Interviewer: The target is a CBS domain-containing protein from Euryarchaeota: MQKDYREVLGKFYETKIKEIMEKRPWDIPHLKQDAEINDVIASLRDKHHVWIVNSEESEKLVGVITEKDILGIFAHPEDFGYKPSPKAIPSLYHGTAGNAESVMTKKVITCNLEATVKDVVTTMTKYDVRRLPVIDENEKILGEVTLMDLINKFMSVAYQYGKRV

The starting binder is a nanobody, numbered sequentially like the target: QVQLVESGGGLVQAGGSLRLSCAASGSISSIKSMGWYRQAPGKQRELVAVITSDGITRYADSVEGRSTISSDNAKNTVYLQLSSLKPEDTAVYYCNAATYGIIRFLDSPQYWGQGTQVTVSS

In silico complex, binder last:
Amino acid sequence: MQKDYREVLGKFYETKIKEIMEKRPWDIPHLKQDAEINDVIASLRDKHHVWIVNSEESEKLVGVITEKDILGIFAHPEDFGYKPSPKAIPSLYHGTAGNAESVMTKKVITCNLEATVKDVVTTMTKYDVRRLPVIDENEKILGEVTLMDLINKFMSVAYQYGKRV
Amino acid sequence: QVQLVESGGGLVQAGGSLRLSCAASGSISSIKSMGWYRQAPGKQRELVAVITSDGITRYADSVEGRSTISSDNAKNTVYLQLSSLKPEDTAVYYCNAATYGIIRFLDSPQYWGQGTQVTVSS
């Protein structure tokens, strides 16, 4: 007999992010946008991402740097087979990747504390992301929600209904 | 470029009800959600309720079950009905209009009203 997850999913979906977001603002990796590129590279030695905050308005989120962004700044521009403007693509080779701001992705999708698991799952799927920053109305970072947080919450709900995942 | 005017605040007895209104004007075609925030003395501003242009609503836990957000698109006006009012609901209530719904990209524009005082006496 196949397990019926619809009741588990219903409870899971209605959960607000504030309930599963760990209260870890001091534990969330972040750097200021004026951080030197060497500090950015060092911060990613054992992390997949780092949030970038405004240098003057601490905690205001302005971007993200991922492993993919760092891989891009290592690449030799001629190996891409395209004709970019040197100022349009940050590069260590050309010296245009000097700080976090120069390499960060600014178009960051976010959620707030009142978002639900359904909102977040839909968003992660639509934008092919596995983590979302949680921000307030002034874009100050409060935390993050990750796919692992969702997996852990799902297992917690399933256990309460006597399900095994 | 978007103006928001709140009304309906005031003094109310505990257990009573209140209806706040927020009328939007100006460059409103880009607005995807409107809602209400509140700030009590010495506390951070918090979301109370939001309604998106496609009718999705979200409520803070503290008001869920005793509040209703609704819109009159012909008047570009959003209403918040609060019932079973408690002294803890005392705050300045701010209307918010945003160019995004529940999920937003950074730096998406938003607009604020000047606020209306709600005071709930015991």
């Amino acid at each position: 007999m196949q397990k019926d997850y619809r009741e588990v999913l219903g409870k899971f979906y209605e959960t607000k992010i504030k309930e599963i977001m760990e209260k870890r603002p001091w534990d969330i990796p972040h750097l200021k946008q004026d951080a030197e590129i060497n500090d950015v590279i060092a911060s990613l030695r054992d992390k997949h991402h780092v949030w970038i905050v405004n240098s003057e308005e601490s905690e205001k989120l302005v971007g993200v740097i991922t492993e993919k962004d760092i891989l891009g700044i290592f690449a030799h521009p001629e190996d891409f087979g395209y004709k970019p403007s040197p100022k349009a693509i940050p590069s260590l080779y050309h010296g245009t990747a000097g700080n976090a701001e120069s390499v960060m992705t600014k178009k960051v999708i976010t959620c707030n504390l009142e978002a639900t698991v359904k909102d977040v799952v839909t968003t992660m799927t639509k934008y092919d992301v596995r983590r979302l920053p949680v921000i307030d109305e002034n874009e100050k970072i409060l935390g993050e929600v990750t796919l692992m947080d969702l997996i852990n919450k799902f297992m917690s709900v399933a256990y309460q209904y006597g399900k095994r995942v | 470029q978007v103006q928001l005017v709140e009304s309906g605040g005031g003094l109310v007895q505990a257990g009573g009800s209140l209806r706040l209104s927020c009328a939007a004007s100006g460059s409103i075609s880009s607005i995807k959600s409107m809602g209400w925030y509140r700030q009590a003395p010495g506390k951070q501003r918090e979301l109370v309720a939001v309604i998106t242009s496609d009718g999705i609503t979200r409520y803070a836990d503290s008001v869920e079950g005793r509040s209703t957000i609704s819109s009159d698109n012909a008047k570009n006006t959003v209403y918040l009905q609060l019932s079973s009012l408690k002294p803890e609901d005392t705050a300045v209530y701010y209307c918010n209009a945003a160019t995004y719904g529940i999920i937003r990209f950074l730096d998406s524009p938003q607009y604020w009203g000047q606020g209306t005082q709600v005071t709930v006496s015991s």

Designer: Every structure and binding change here is computed, and none is confirmed by measurement.

Interviewer: Does R104L outperform the starting design at binding?

Designer: No, it is predicted to underperform badly. The binder's Arg104, in CDR3, hydrogen-bonds through its backbone to target Thr110 and forms a salt bridge with Glu139. Leucine yields no reliable pose, perhaps because it cannot pair with that acid.

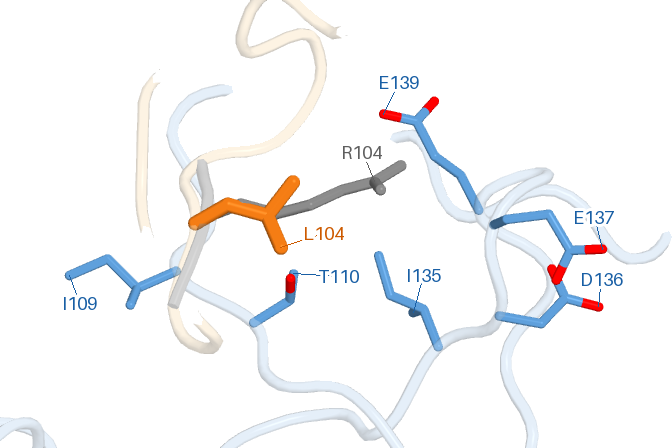
R104L, with the old side chain gray, the new one orange, and target residues including Thr110 and Glu139 blue. Throughout, dashed lines are the polar contacts of just the one model drawn; some don't hold up in repeat predictions, and the text doesn't count them.

Interviewer: Say whether I103L raises binding.

Designer: It doesn't; predicted binding falls sharply. The binder's Ile103 rests against target Ile109 and Cys111, while the leucine variant cannot be placed with confidence. Both are hydrophobic, so isoleucine's branching near the backbone may be what matters.

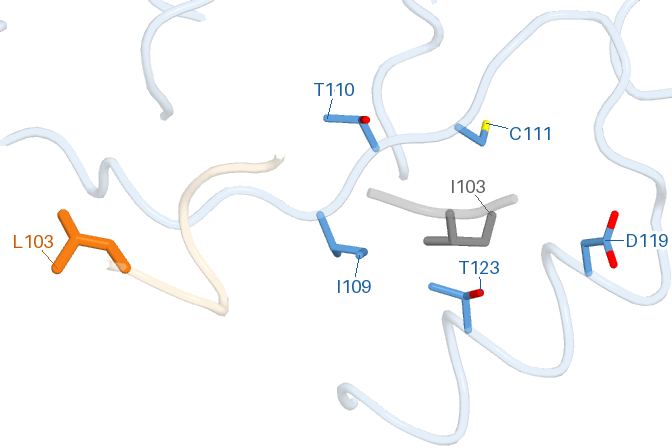
I103L with target Ile109, Cys111 and Thr123.

Interviewer: Does I102F make this a weaker binder?

Designer: Not weaker; stronger, in the prediction. The binder's Ile102 only grazes target Asn112 and Asp119. Phenylalanine lies against Asn112, Glu114 and Ala115 and adds a backbone hydrogen bond with Asn112. The ring may seat CDR3 better, since binder Ile103 now reaches target Thr123 and binder Arg104 reaches target Ile135. This becomes the baseline.

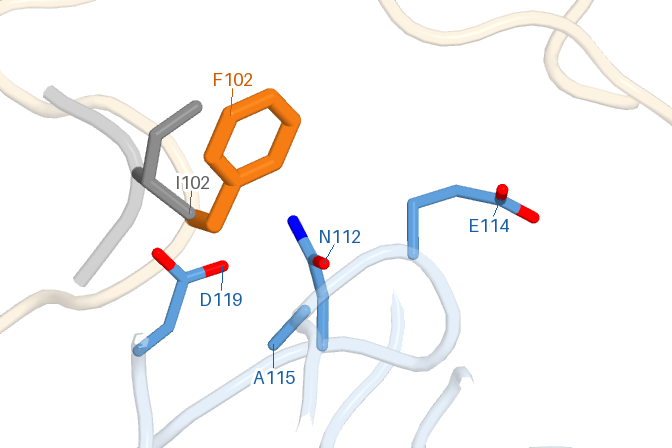
I102F with target Asn112, Glu114 and Ala115.

Interviewer: Suppose someone swaps in D107G. Is that an upgrade?

Designer: Yes, a predicted upgrade. The binder's Asp107 holds a negative charge near target Glu139. Glycine keeps the backbone hydrogen bond to that glutamate and probably relieves the repulsion. It joins the baseline.

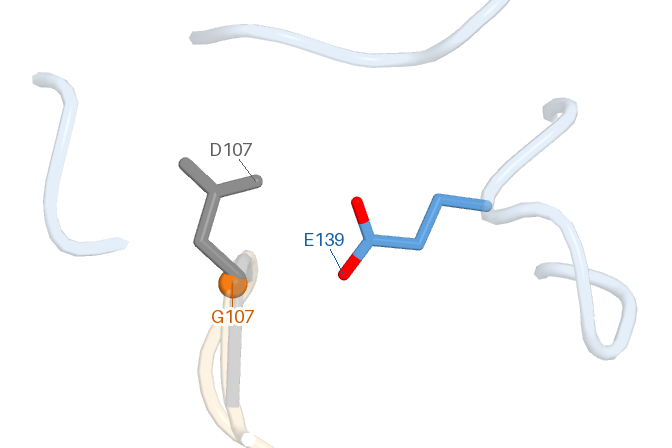
D107G with target Glu139.

Interviewer: Does F102V outperform that baseline?

Designer: No, it underperforms in the model. Valine keeps the backbone bond with target Asn112 and also touches Asp119, but binder Arg58 loses its salt bridge to Asp119 and binder Leu47 leaves target Glu114. The smaller side chain may shift how the nanobody sits.

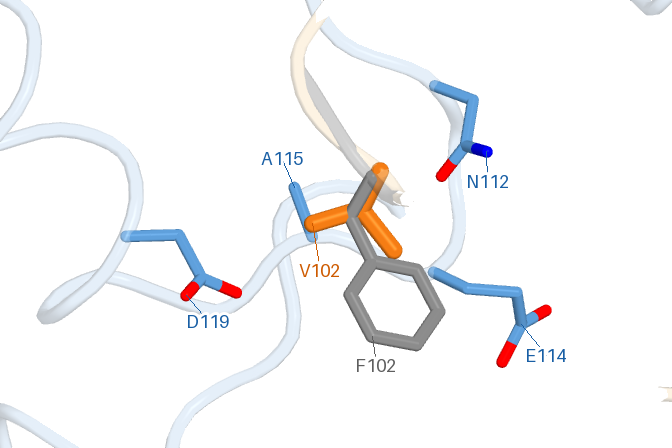
F102V with target Asn112, Glu114 and Asp119.

Interviewer: Say whether F102P raises binding.

Designer: It doesn't; computed binding drops steeply, with no dependable pose. Proline removes the aromatic ring and has no backbone amide hydrogen, which could disrupt the pairing with target Asn112.

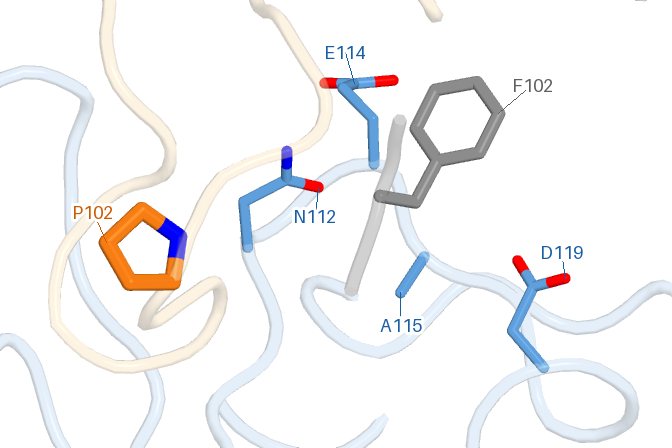
F102P with target Asn112, Glu114 and Ala115.

Interviewer: Might F105Y weaken the binder?

Designer: No, it is predicted to strengthen it. Tyrosine meets the same target residues as phenylalanine: Lys107, Val108, Ile109 and Tyr127. Elsewhere, binder Arg45 gains a salt bridge to target Glu137 and a hydrogen bond to Asn138, and binder Tyr59 bonds through its backbone to target Lys16. The local contacts don't explain what the hydroxyl adds. The substitution is carried forward.

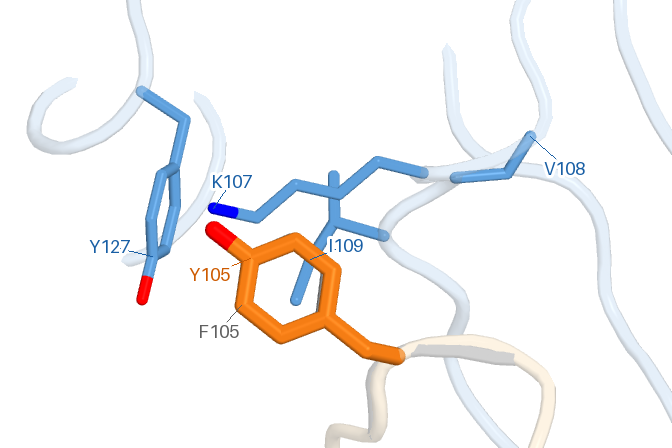
F105Y with target Lys107, Val108, Ile109 and Tyr127.

Interviewer: Would swapping in F102K be an upgrade?

Designer: No, a large predicted downgrade, with no trustworthy pose. Lysine might seem suited to the target's nearby Glu114 and Asp119, but a flexible charged chain apparently cannot replace the ring lying against Glu114 and Ala115.

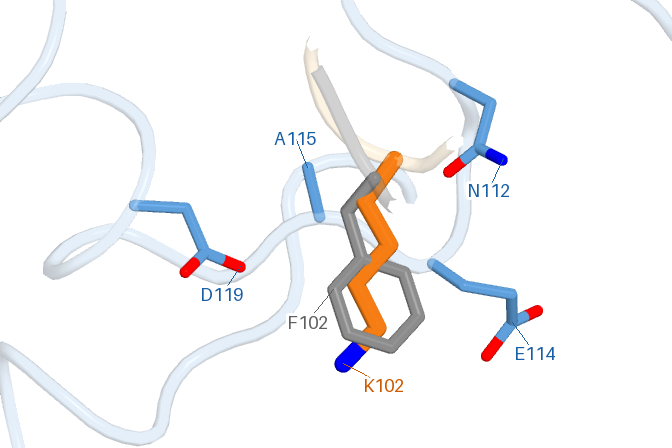
F102K with target Glu114, Ala115 and Asp119.

Interviewer: In CDR2, does R58K outperform the baseline?

Designer: No, it is predicted to underperform by a wide margin. Like arginine, lysine bonds to the backbone of target Glu114 and pairs with Asp119. Binder Arg45 loses its bond to target Asn138 and binder Arg104 leaves target Ile135, but these changes hardly explain so large a drop.

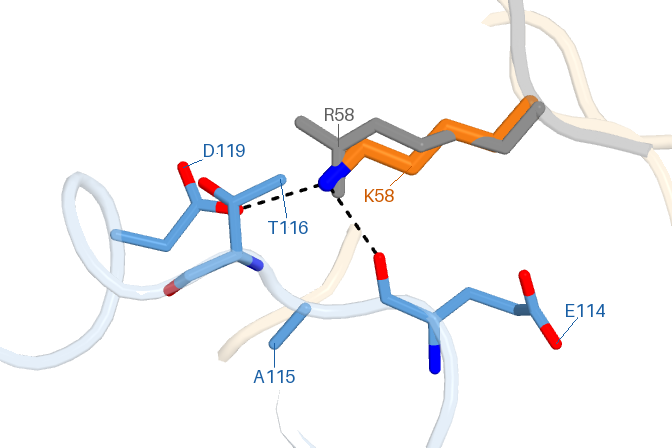
R58K with target Glu114 and Asp119.

Interviewer: Say whether S108R raises binding.

Designer: It doesn't; it lowers predicted binding. Serine and arginine at this CDR3 position both merely brush target Glu139, so the added charge finds no salt bridge. The contacts leave the loss unexplained.

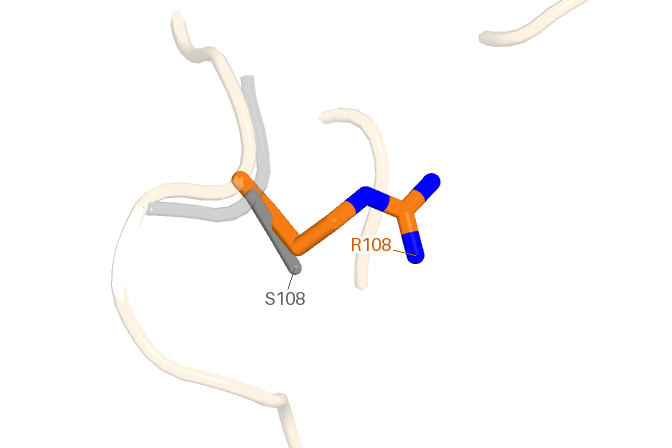
S108R on the binder.

Interviewer: Does the reversion F102I make a weaker binder?

Designer: Yes, weaker as modelled. Isoleucine still touches target Ala115 but gives up Glu114 and the backbone bond with Asn112. Binder Arg45 also loses its polar links to target Glu137 and Asn138. That supports the idea that the ring helps seat the binder.

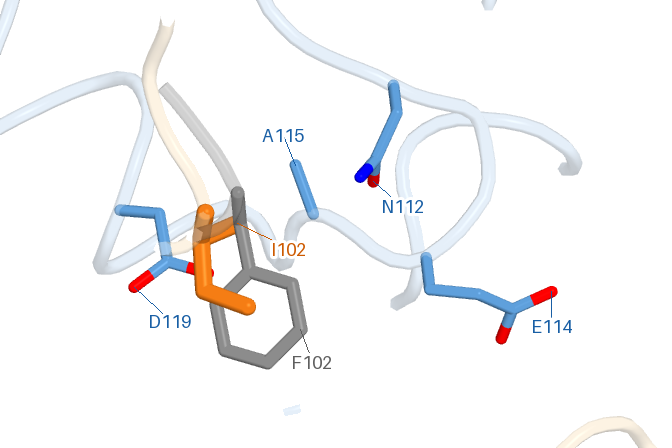
F102I with target Asn112, Glu114 and Ala115.

Interviewer: Suppose Y59D goes in. Is that an upgrade?

Designer: No, the prediction is more of a wash. The binder's Tyr59, in CDR2, makes a backbone hydrogen bond to target Lys16, whereas aspartate only skims Lys16 and Glu114. That bond seems to contribute little. The baseline keeps tyrosine.

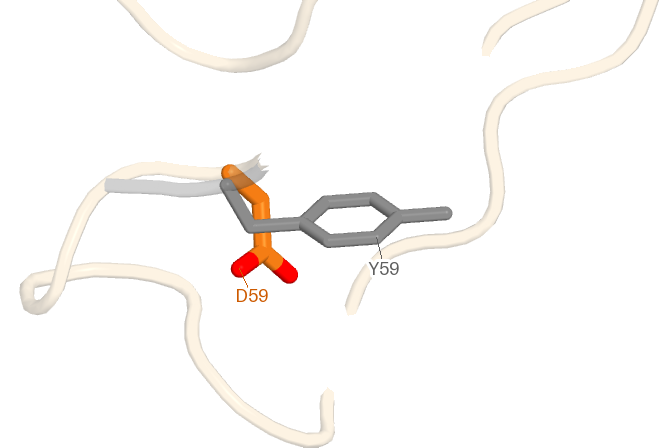
Y59D on the binder.

Interviewer: Does I103P outperform the baseline?

Designer: No, its computed binding is far poorer. The binder's Ile103 now nestles among target Ile109, Cys111, Asp119 and Thr123. Proline gives no reliable pose, and probably both fills that space badly and constrains a backbone that bonds to the target on either side.

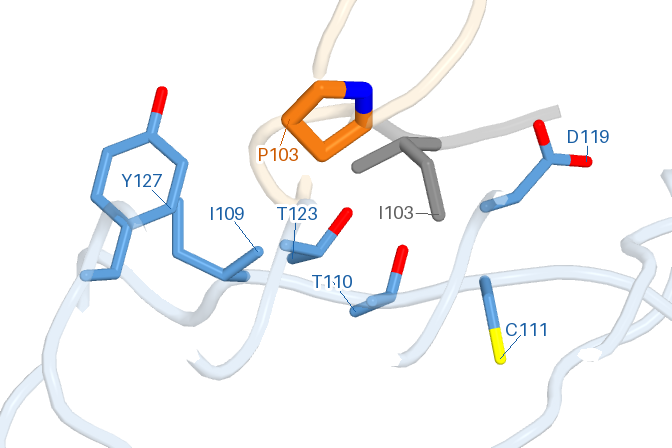
I103P with target Ile109, Cys111, Asp119 and Thr123.

Interviewer: Say whether G101D raises binding.

Designer: It doesn't; predicted binding is much lower, and the pose is uncertain. The binder's Gly101 makes a backbone hydrogen bond to target Asn112. Aspartate may hinder a CDR3 conformation that glycine allows, or bring unwelcome charge toward an acidic surface.

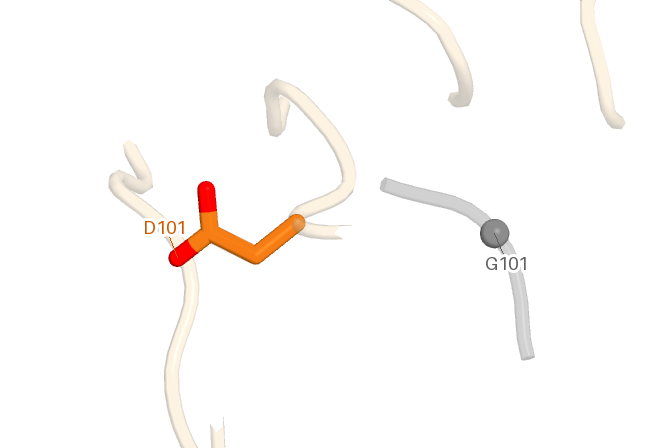
G101D on the binder.

Interviewer: With Tyr105 now in the binder, does F102V weaken it?

Designer: Yes, it is predicted to be far weaker. Valine again keeps the backbone bond with target Asn112 and touches Asp119, but binder Arg45 loses its polar links to target Glu137 and Asn138, and binder Arg104 leaves target Ile135. The backbone bond alone seems insufficient without the ring.

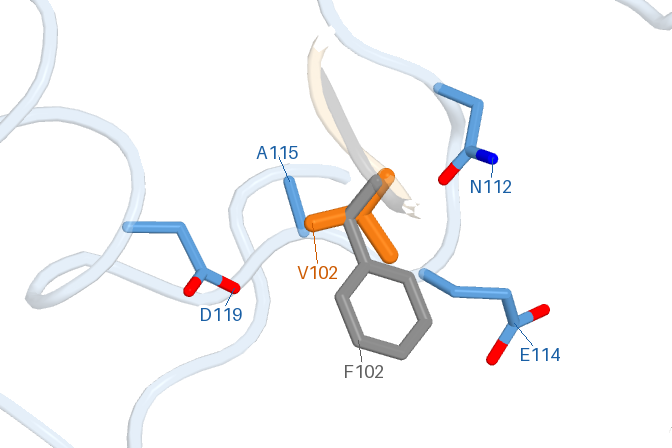
F102V with target Asn112, Ala115 and Asp119.

Interviewer: Would R58Y be an upgrade?

Designer: No, a modelled downgrade. Tyrosine leans on target Glu114 but loses arginine's hydrogen bond there and the salt bridge with Asp119. Binder Arg104 also loses its salt bridge to target Glu139. Since lysine fares poorly too, arginine's geometry may matter beyond its charge.

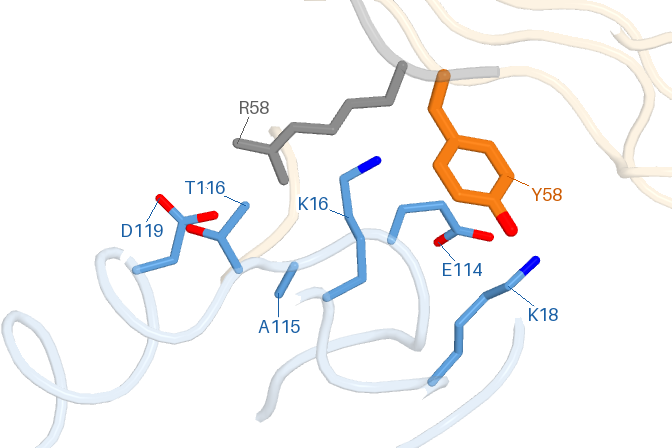
R58Y with target Lys16, Glu114 and Asp119.

Interviewer: Which design comes out best?

Designer: I102F+F105Y+D107G, which is predicted to bind far better than the start, with moderate confidence in its modelled interface.

Its sequence is: QVQLVESGGGLVQAGGSLRLSCAASGSISSIKSMGWYRQAPGKQRELVAVITSDGITRYADSVEGRSTISSDNAKNTVYLQLSSLKPEDTAVYYCNAATYGFIRYLGSPQYWGQGTQVTVSS

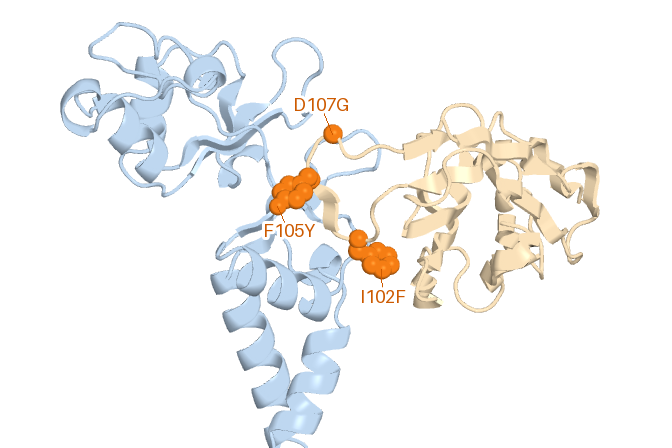
The final complex, with the target pale blue, the binder pale orange, and I102F+F105Y+D107G as orange spheres.

Interviewer: What does this target want from a binder?

Designer: The predictions favor a CDR3 whose backbone pairs with target Val108, Thr110 and Asn112, through binder Leu106, Arg104 and Phe102. Along that loop they prefer glycine at 101, an aromatic ring at 102, isoleucine at 103, arginine at 104 and tyrosine at 105. Binder arginines at 45, 58 and 104 meet target Glu137, Asp119 and Glu139 respectively, though Arg45 is untested by substitution.

On the binder, the predictions disfavor aspartate at 101 or 107, proline at 102 or 103, smaller aliphatic residues or lysine at 102, and an extra arginine at 108. Even conservative substitutions such as I103L and R58K are predicted to cost a great deal, so side-chain shape deserves as much care as charge.